A surface that mixes greasy and charged side chains asks two things of a binder: it has to cover the nonpolar parts and still leave the charges with a partner or with water. That is the problem posed by this site on a DUF2116 family Zn-ribbon domain-containing protein from Mucilaginibacter, where strands bearing leucine, valine and tyrosine run between polar loops. Our binder is a 120-residue nanobody. Every structure and every effect on binding here comes from computational prediction, not from measurement.

Target sequence: MIRLTPEENDRKCEECGKGLHGRIDQRFCNDLCRNDYNRKKRLFEKSIEPPFIRQVINVIRRNHKILERYNDGSDNRLVSRQELIERGFSFKFFTSIYQTQKGDIYHYVFDYGWLATESGKILLVRKIEQADI

Starting nanobody: EVQLVESGGGLVQAGGSLRLSCAASGFTVDTYLMYWYRQAPGKEREWVAAILRDGNTYYADSVKGRFTISRDNSKNTVYLQMNSLKPEDTAVYYCNVDVKSSGGETTEYWGQGTQVTVSS

Predicted complex (target, then binder):
């Protein structure tokens, strides 16, 4: 048993702040404090994810809302690329694609999609299955 | 040289049918997306139907269930079968394609159009 003289007020539990009286490398007064500290640390590290992750998710959500207004499952629409851009649509981000045997590529944000043609015509479509996990 | 020539228009009574043809030259009709548009007097040109390279078809709501786009690759021709015609279908009908050159440039081509008149 080592003889512990508490160093006056300098060694404290990193979670609760109570004085520590054990080994010099001790960081917590007990397992409850250690577990709580580690849980809070993991939550903090998760909360500081790069801001572009949330920004991209928001763009995808906005894209879905824009397409939903156009293509409510009963309509196909042919629109211009410029019209979508003016409404704030981003062609950069999507959740999935579907490529036909002839090489046409549909891009989807969940169940709403588009087929971009070479002249800037955009065919808006819906396929519920493209939202499946 | 790319050319599109529409035919088959005419005068028809409401409830009648017509089949429009779009004869293409300078490309094969299954190589690019093909479209039908129409323009009524005093109105903007509006999209009617599309046929994709894989044969999938899409229609404007105003004609869905009444019009059918199809193609015959052996005749290099795209068709628009128009059934249950209404006076509001009166318009000049245009065939349209976007063709990509070997240099990567895209050029939009239109036919001269064919008049469809639906009397009440």
């Amino acid at each position: 048993m080592i003889r512990l003289t508490p160093e006056e007020n300098d060694r404290k539990c990193e979670e609760c702040g109570k004085g520590l009286h054990g080994r010099i490398d001790q960081r917590f007064c007990n397992d409850l404090c250690r577990n709580d500290y580690n849980r809070k640390k993991r939550l903090f590290e998760k909360s500081i994810e790069p801001p572009f992750i949330r920004q991209v998710i928001n763009v995808i959500r906005r894209n879905h809302k824009i397409l939903e207004r156009y293509n409510d499952g009963s309509d196909n629409r042919l629109v211009s690329r410029q019209e979508l851009i003016e409404r704030g649509f981003s062609f950069k981000f999507f959740t999935s694609i579907y490529q036909t045997q002839k090489g046409d590529i549909y891009h989807y944000v969940f169940d709403y999609g588009w087929l971009a043609t070479e002249s800037g015509k955009i065919l808006l479509v819906r396929k519920i299955e493209q939202a499946d996990i | 040289e790319v050319q599109l020539v529409e035919s088959g228009g005419g005068l028809v009574q409401a409830g009648g049918s017509l089949r429009l043809s779009c004869a293409a030259s300078g490309f094969t009709v299954d190589t690019y997306l093909m479209y039908w548009y129409r323009q009524a007097p005093g109105k903007e040109r509006e999209w009617v139907a599309a046929i994709l390279r894989d044969g999938n078809t899409y229609y404007a709501d105003s004609v869905k269930g009444r019009f059918t786009i199809s193609r015959d690759n052996s005749k290099n021709t795209v068709y628009l079968q128009m059934n249950s015609l209404k006076p509001e279908d009166t318009a000049v009908y245009y065939c349209n394609v976007d063709v990509k050159s070997s240099g990567g440039e895209t050029t939009e081509y239109w036919g001269q159009g064919t008049q469809v008149t639906v009397s009440s």

Residues are numbered sequentially along each chain, without an antibody numbering scheme. In the starting model, the nanobody's CDR2 and framework Trp47 cover the target's Leu78, Tyr106, Leu115, Leu123 and Val125 between them, while CDR3 meets the target's Glu118, Ser119 and Lys121. Each mutant is built on, and compared with, the best design so far, which we call the current lead.

## Position 106

Valine in place of Thr106, in the nanobody's CDR3, is predicted to strengthen binding. The threonine rests against the target's Glu118 and Ser119, and the valine does the same. The two are nearly the same shape, with a methyl replacing a hydroxyl, so a position used for packing may simply suit the less polar one. This mutant becomes the current lead.

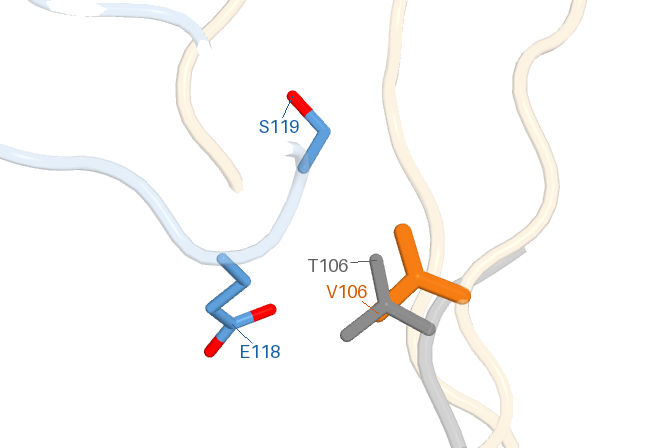
Valine in place of the nanobody's Thr106 beside the target's Glu118 and Ser119, with the old side chain in gray, the new one in orange and target residues in blue. Here and below, any dashes link polar atoms that lie close in one sampled model; the description keeps to bonds found in a majority of the models.

## Position 98

Arginine in place of Asp98, also in CDR3, is predicted to be severely damaging. The aspartate hydrogen-bonds to the target's Ser119 and forms a salt bridge with its Lys121; with arginine, the nanobody has no reliable placement on the target. The likely cause is a long, positive side chain arriving where the lysine had a negative partner. Asp98 stays.

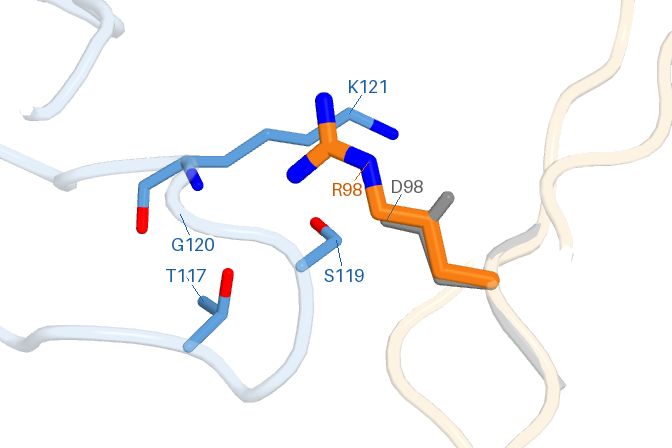
Arginine in place of Asp98, overlaid on the earlier pose near the target's Ser119 and Lys121.

## Positions 52, 54 and 106

This mutant combines proline in place of Leu52, glutamate in place of Asp54 and threonine in place of Val106, and the predicted loss is large. In the current lead, CDR2's Leu52 lies against the target's Leu115 and Asp54 against its Thr100. The mutant yields no convincing complex. Threonine only restores the starting residue, which puts more suspicion on the CDR2 pair: proline could distort the backbone, and glutamate pushes the charge farther out. Their effects cannot be separated, and all three mutations are dropped.

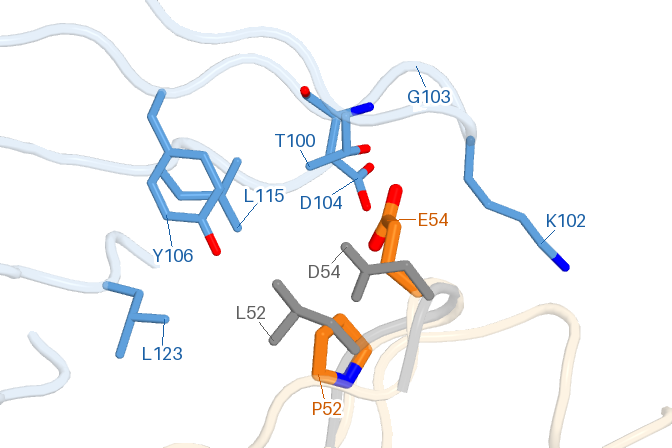
Proline in place of Leu52 and glutamate in place of Asp54, overlaid on the earlier pose near the target's Thr100, Tyr106 and Leu115.

## Position 35

With lysine in place of Tyr35 in CDR1, the modelled interaction gets much weaker. The tyrosine packs against the target's Leu78 and Lys121, whereas the mutant's binding position is uncertain. Lysine gives up a flat ring and would bring one positive charge close to another, either of which could matter. The tyrosine is kept.

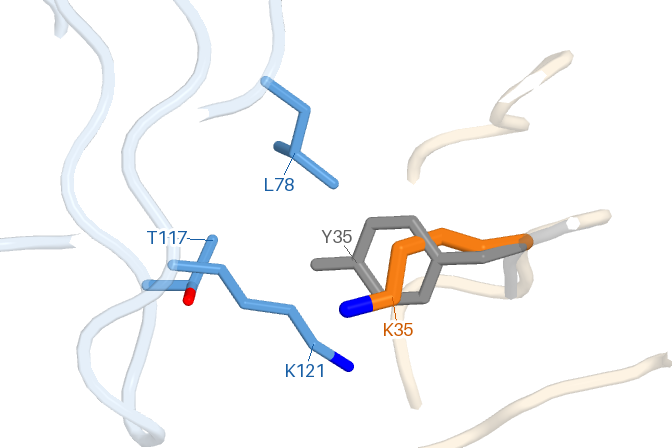
Lysine in place of Tyr35, overlaid on the earlier pose beside the target's Leu78, Thr117 and Lys121.

## Position 30

Alanine in place of Asp30, in CDR1, has a strongly negative predicted effect, and no dependable pose emerges. In the current lead the aspartate only grazes the target's Lys102, too little contact to explain such a loss. The two do form a salt bridge in the starting model, so electrostatic attraction may contribute, as may an effect on the loop's shape. The lead is unchanged.

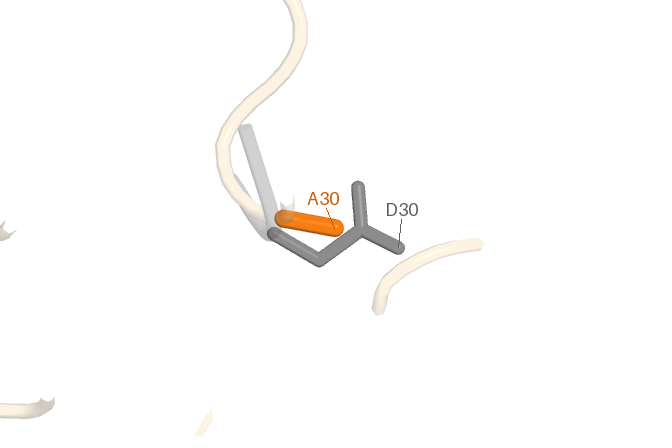
Alanine in place of Asp30, with no target residue near enough to be drawn.

## Position 33

Phenylalanine in place of Leu33, again in CDR1, brings a predicted gain. The leucine hardly reaches the target's Leu115 and Thr117. The phenylalanine sits against both and extends to the target's Asp104, suggesting that the larger ring fills space the leucine left open. This mutant takes over as the current lead.

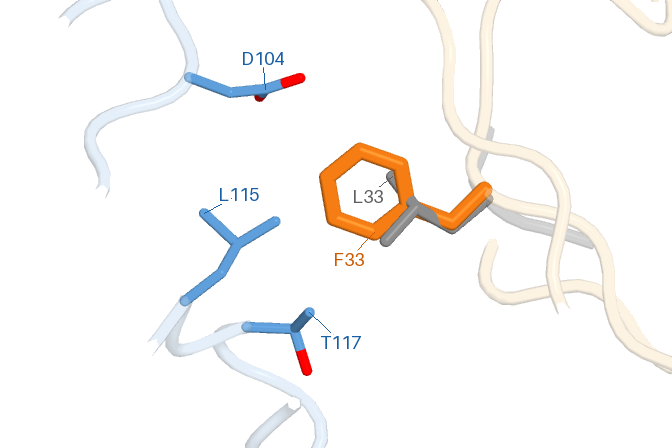
Phenylalanine in place of Leu33, with the target's Asp104, Leu115 and Thr117.

## Position 56

Methionine in place of Asn56, in CDR2, is predicted to be tolerated, with no real change either way. Both side chains merely brush the target's Tyr106. Elsewhere, the nanobody's Trp47 picks up a contact with the target's Leu123, without evident benefit. Extra hydrophobic surface probably offers little when it is not buried, and the mutation is not carried forward.

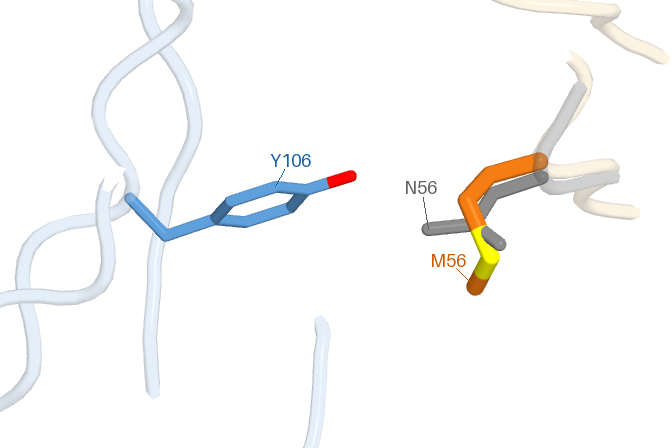
Methionine in place of Asn56, near the target's Tyr106.

## Positions 35, 53 and 59

Together, tryptophan in place of Tyr35, asparagine in place of Arg53 and serine in place of Tyr59 are predicted to weaken binding sharply. The complex can no longer be modelled with confidence. Tryptophan may be too bulky for the tyrosine's spot against the target's Leu78 and Lys121. In CDR2, Arg53 hydrogen-bonds to the backbone of the target's Lys102 and forms a salt bridge with its Asp104, a pairing that neutral asparagine cannot reproduce. The nanobody's Tyr59 has only a glancing contact with the target's Asn76. No one mutation can be blamed, and none is kept.

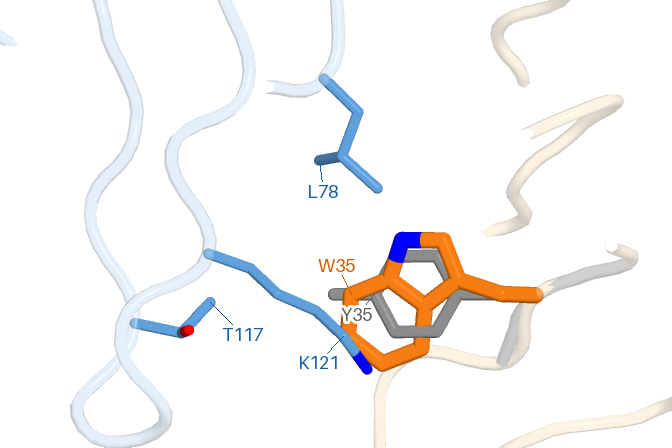
Tryptophan in place of Tyr35, overlaid on the earlier pose beside the target's Leu78, Thr117 and Lys121.

## Aspartate at position 58

Aspartate in place of Tyr58, in CDR2, produces a large predicted loss. This tyrosine lies across the target's Asn76, Tyr106, Leu123 and Val125 and also hydrogen-bonds to that Tyr106. The mutant has no well-defined pose, plausibly because a short, charged side chain is a poor substitute for a ring on a mostly nonpolar patch. The current lead stands.

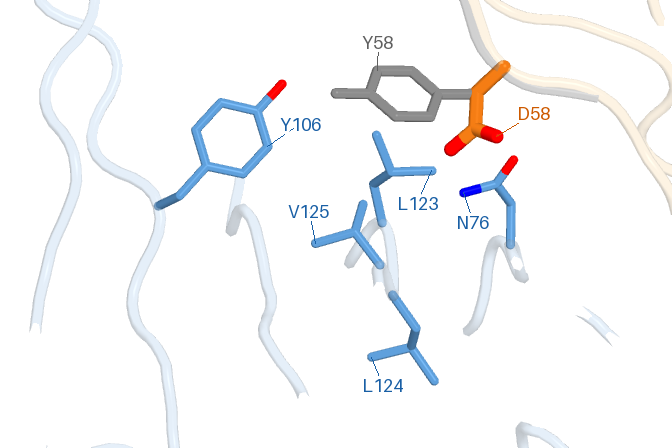
Aspartate in place of Tyr58, overlaid on the earlier pose near the target's Asn76, Tyr106, Leu123 and Val125.

## Arginine at position 58

For arginine in place of Tyr58, the predicted effect is strongly negative. Again the docking is uncertain, leaving no evidence that arginine takes over the tyrosine's packing or hydrogen bond. Since a long positive side chain fares as poorly as a short negative one, the trouble is probably the exchange of a ring for a full charge of either sign. This mutant is set aside too.

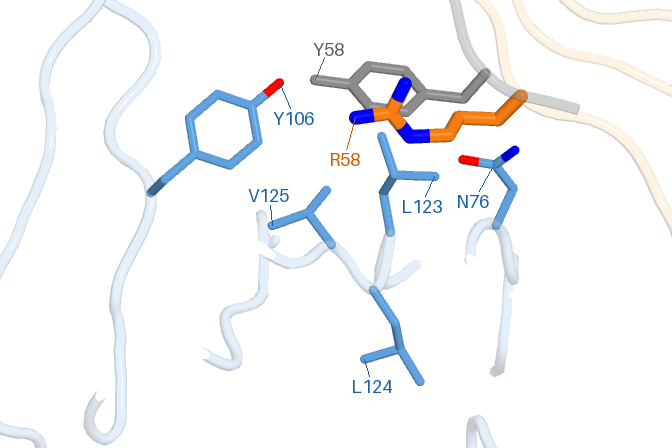
Arginine in place of Tyr58, with the target's Asn76, Tyr106, Leu123 and Val125.

## Position 52

Isoleucine in place of Leu52 is predicted to be advantageous. In the current lead, the leucine only skims the target's Tyr106, Leu115 and Leu123. Isoleucine packs properly against the first two, and the nanobody's Trp47 gains a contact with the target's Leu123. The two side chains are isomers, so the gain seems to be one of fit, with the branch moved closer to the backbone. This is the new current lead.

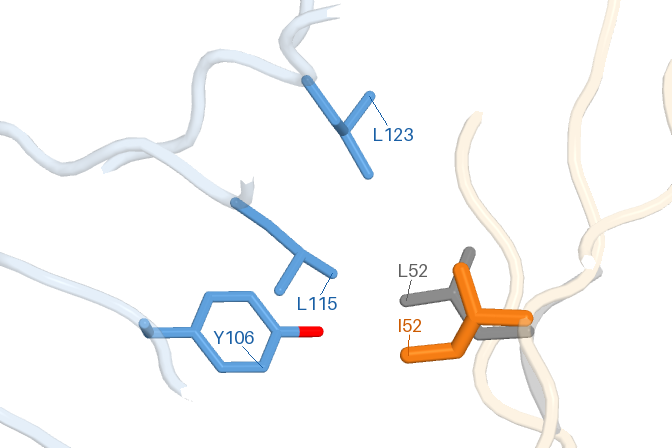
Isoleucine in place of Leu52, with the target's Tyr106, Leu115 and Leu123.

## Position 96

With glycine in place of Asn96, at the base of CDR3, the modelled interaction gets weaker. The asparagine hydrogen-bonds to the target's Lys121, while glycine makes no consistent contact. Losing that bond is the simplest explanation, though added backbone flexibility could contribute. Asn96 is retained.

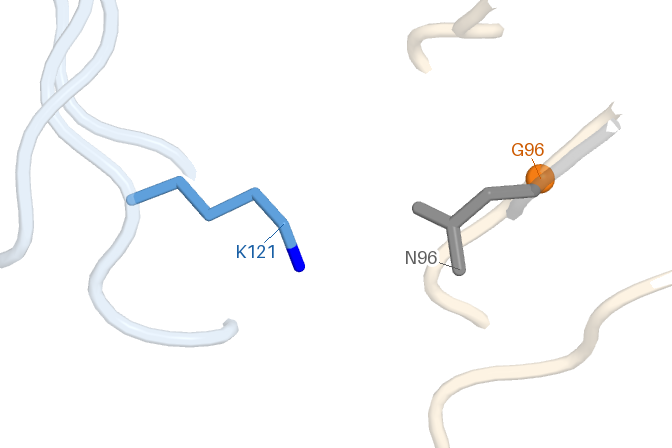
Glycine in place of Asn96, near the target's Lys121.

## Positions 30, 56 and 99

Combining glutamate in place of Asp30, methionine in place of Asn56 and isoleucine in place of Val99 is predicted to be very damaging, with no trustworthy pose. The old contacts explain little: Asp30 is only just in reach of the target's Lys102, Asn56 of its Tyr106, and Val99 in CDR3 makes no regular contact. The methionine was neutral alone and position 30 has already been sensitive, so glutamate is a suspect despite keeping the charge, but it is not tested separately. The lead stays as it is.

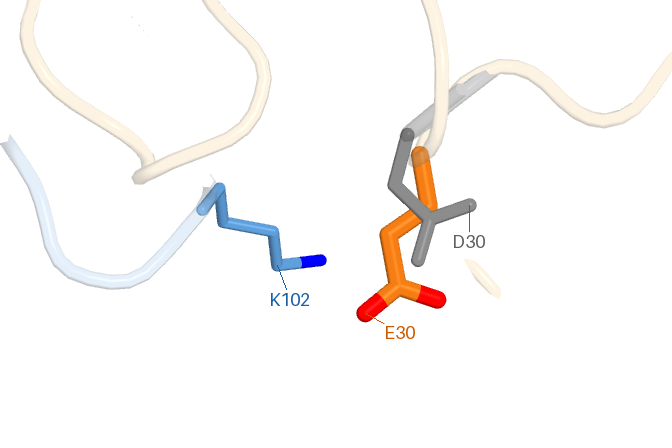
Glutamate in place of Asp30, overlaid on the earlier pose near the target's Lys102.

## Glutamate at position 58

Glutamate in place of Tyr58 is predicted to weaken binding greatly. The tyrosine's packing and its hydrogen bond to the target's Tyr106 give way to an unresolved complex. Reaching one carbon farther than aspartate does not help, which fits the idea that the patch around the target's Leu123 disfavors a charge replacing a ring. The mutation is discarded.

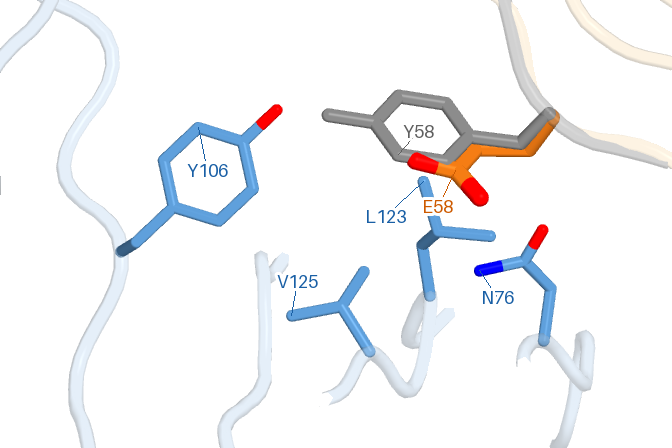
Glutamate in place of Tyr58, overlaid on the earlier pose near the target's Asn76, Tyr106, Leu123 and Val125.

## Positions 31, 58 and 99

Aspartate in place of Thr31, histidine in place of Tyr58 and isoleucine in place of Val99 together give a predicted gain. Histidine keeps the hydrogen bond to the target's Tyr106 and the packing against that residue and Leu123, though it loses the target's Asn76 and Val125. Being aromatic and mostly uncharged, it plausibly preserves what the three charged substitutes could not. Positions 31 (CDR1) and 99 have no steady contact before or after.

Other contacts shift as well. The nanobody's Asp30 gains a backbone hydrogen bond with the target's Lys102, Phe33 reaches the target's Leu123, and framework Tyr37 hydrogen-bonds to the target's Lys121. Meanwhile the nanobody's Glu108 loses its salt bridge to that lysine, and Val106 leaves the target's Glu118. The credit cannot be assigned to any one mutation, and all three enter the current lead.

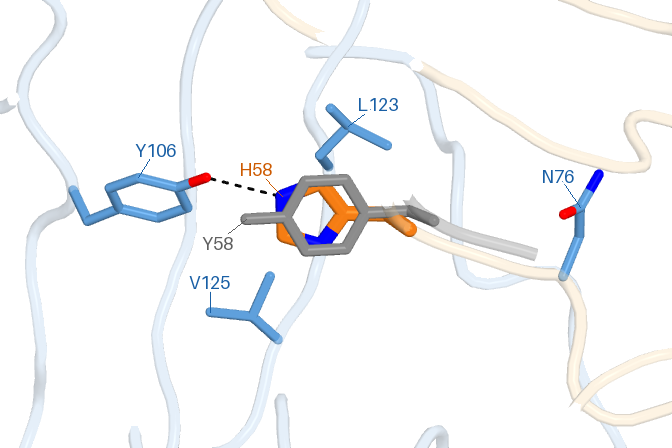
Histidine in place of Tyr58, with the target's Asn76, Tyr106, Leu123 and Val125.

## Position 59

Leucine in place of Tyr59, in CDR2, leaves predicted binding about the same. The tyrosine has a marginal contact with the target's Arg77, and the leucine has no persistent one, so there seems to be little at stake here. The current lead keeps its tyrosine.

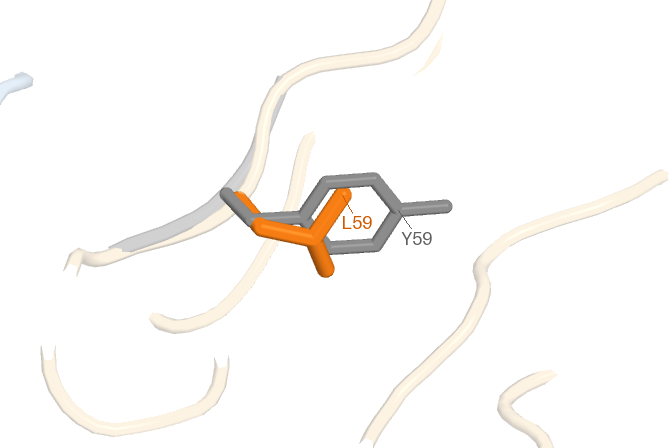
Leucine in place of Tyr59, with no target residue close enough to be shown.

## What this target wants

The best design is the mutant that introduced His58. It differs from the start by Asp31, Phe33, Ile52, His58, Ile99 and Val106, has a confidently modelled interface, and is predicted to bind far better than the starting nanobody.

Final nanobody: EVQLVESGGGLVQAGGSLRLSCAASGFTVDDYFMYWYRQAPGKEREWVAAIIRDGNTHYADSVKGRFTISRDNSKNTVYLQMNSLKPEDTAVYYCNVDIKSSGGEVTEYWGQGTQVTVSS

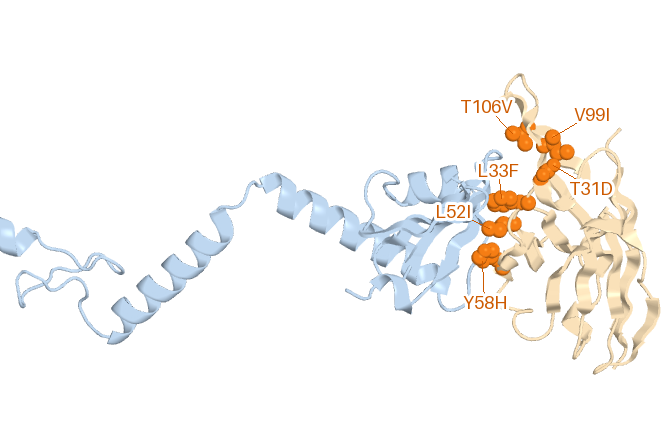
The whole final complex, with the target in pale blue, the nanobody in pale orange and the side chains that differ from the start as orange spheres.

The predictions favor closely fitted rings and nonpolar side chains over the target's Tyr106, Leu115 and Leu123. On the nanobody, that means phenylalanine at 33, isoleucine at 52 and a hydrogen-bonding ring, histidine or tyrosine, at 58. Its Tyr35 and Trp47 extend the cover to the target's Leu78, and valine is preferred to threonine at 106, against the target's Ser119.

Around this core, the models favor specific polar partners. The target's Lys121 is held by the nanobody's Asp98, Asn96 and Tyr37. The target's Lys102 and Asp104 are met by the nanobody's Asp30 and Arg53, respectively, and its Arg77 by framework Asp61, although Tyr37, Trp47 and Asp61 are never mutated and Arg53 never alone.

The predictions argue against positive charges near the target's Lys121, against aspartate, glutamate or arginine at nanobody position 58, and against stripping the side chain from Asn96. They also advise leaving Asp30 in place, even in models where its contact looks faint. At the nanobody's peripheral positions 56 and 59, the nonpolar swaps tried alone offer no predicted benefit.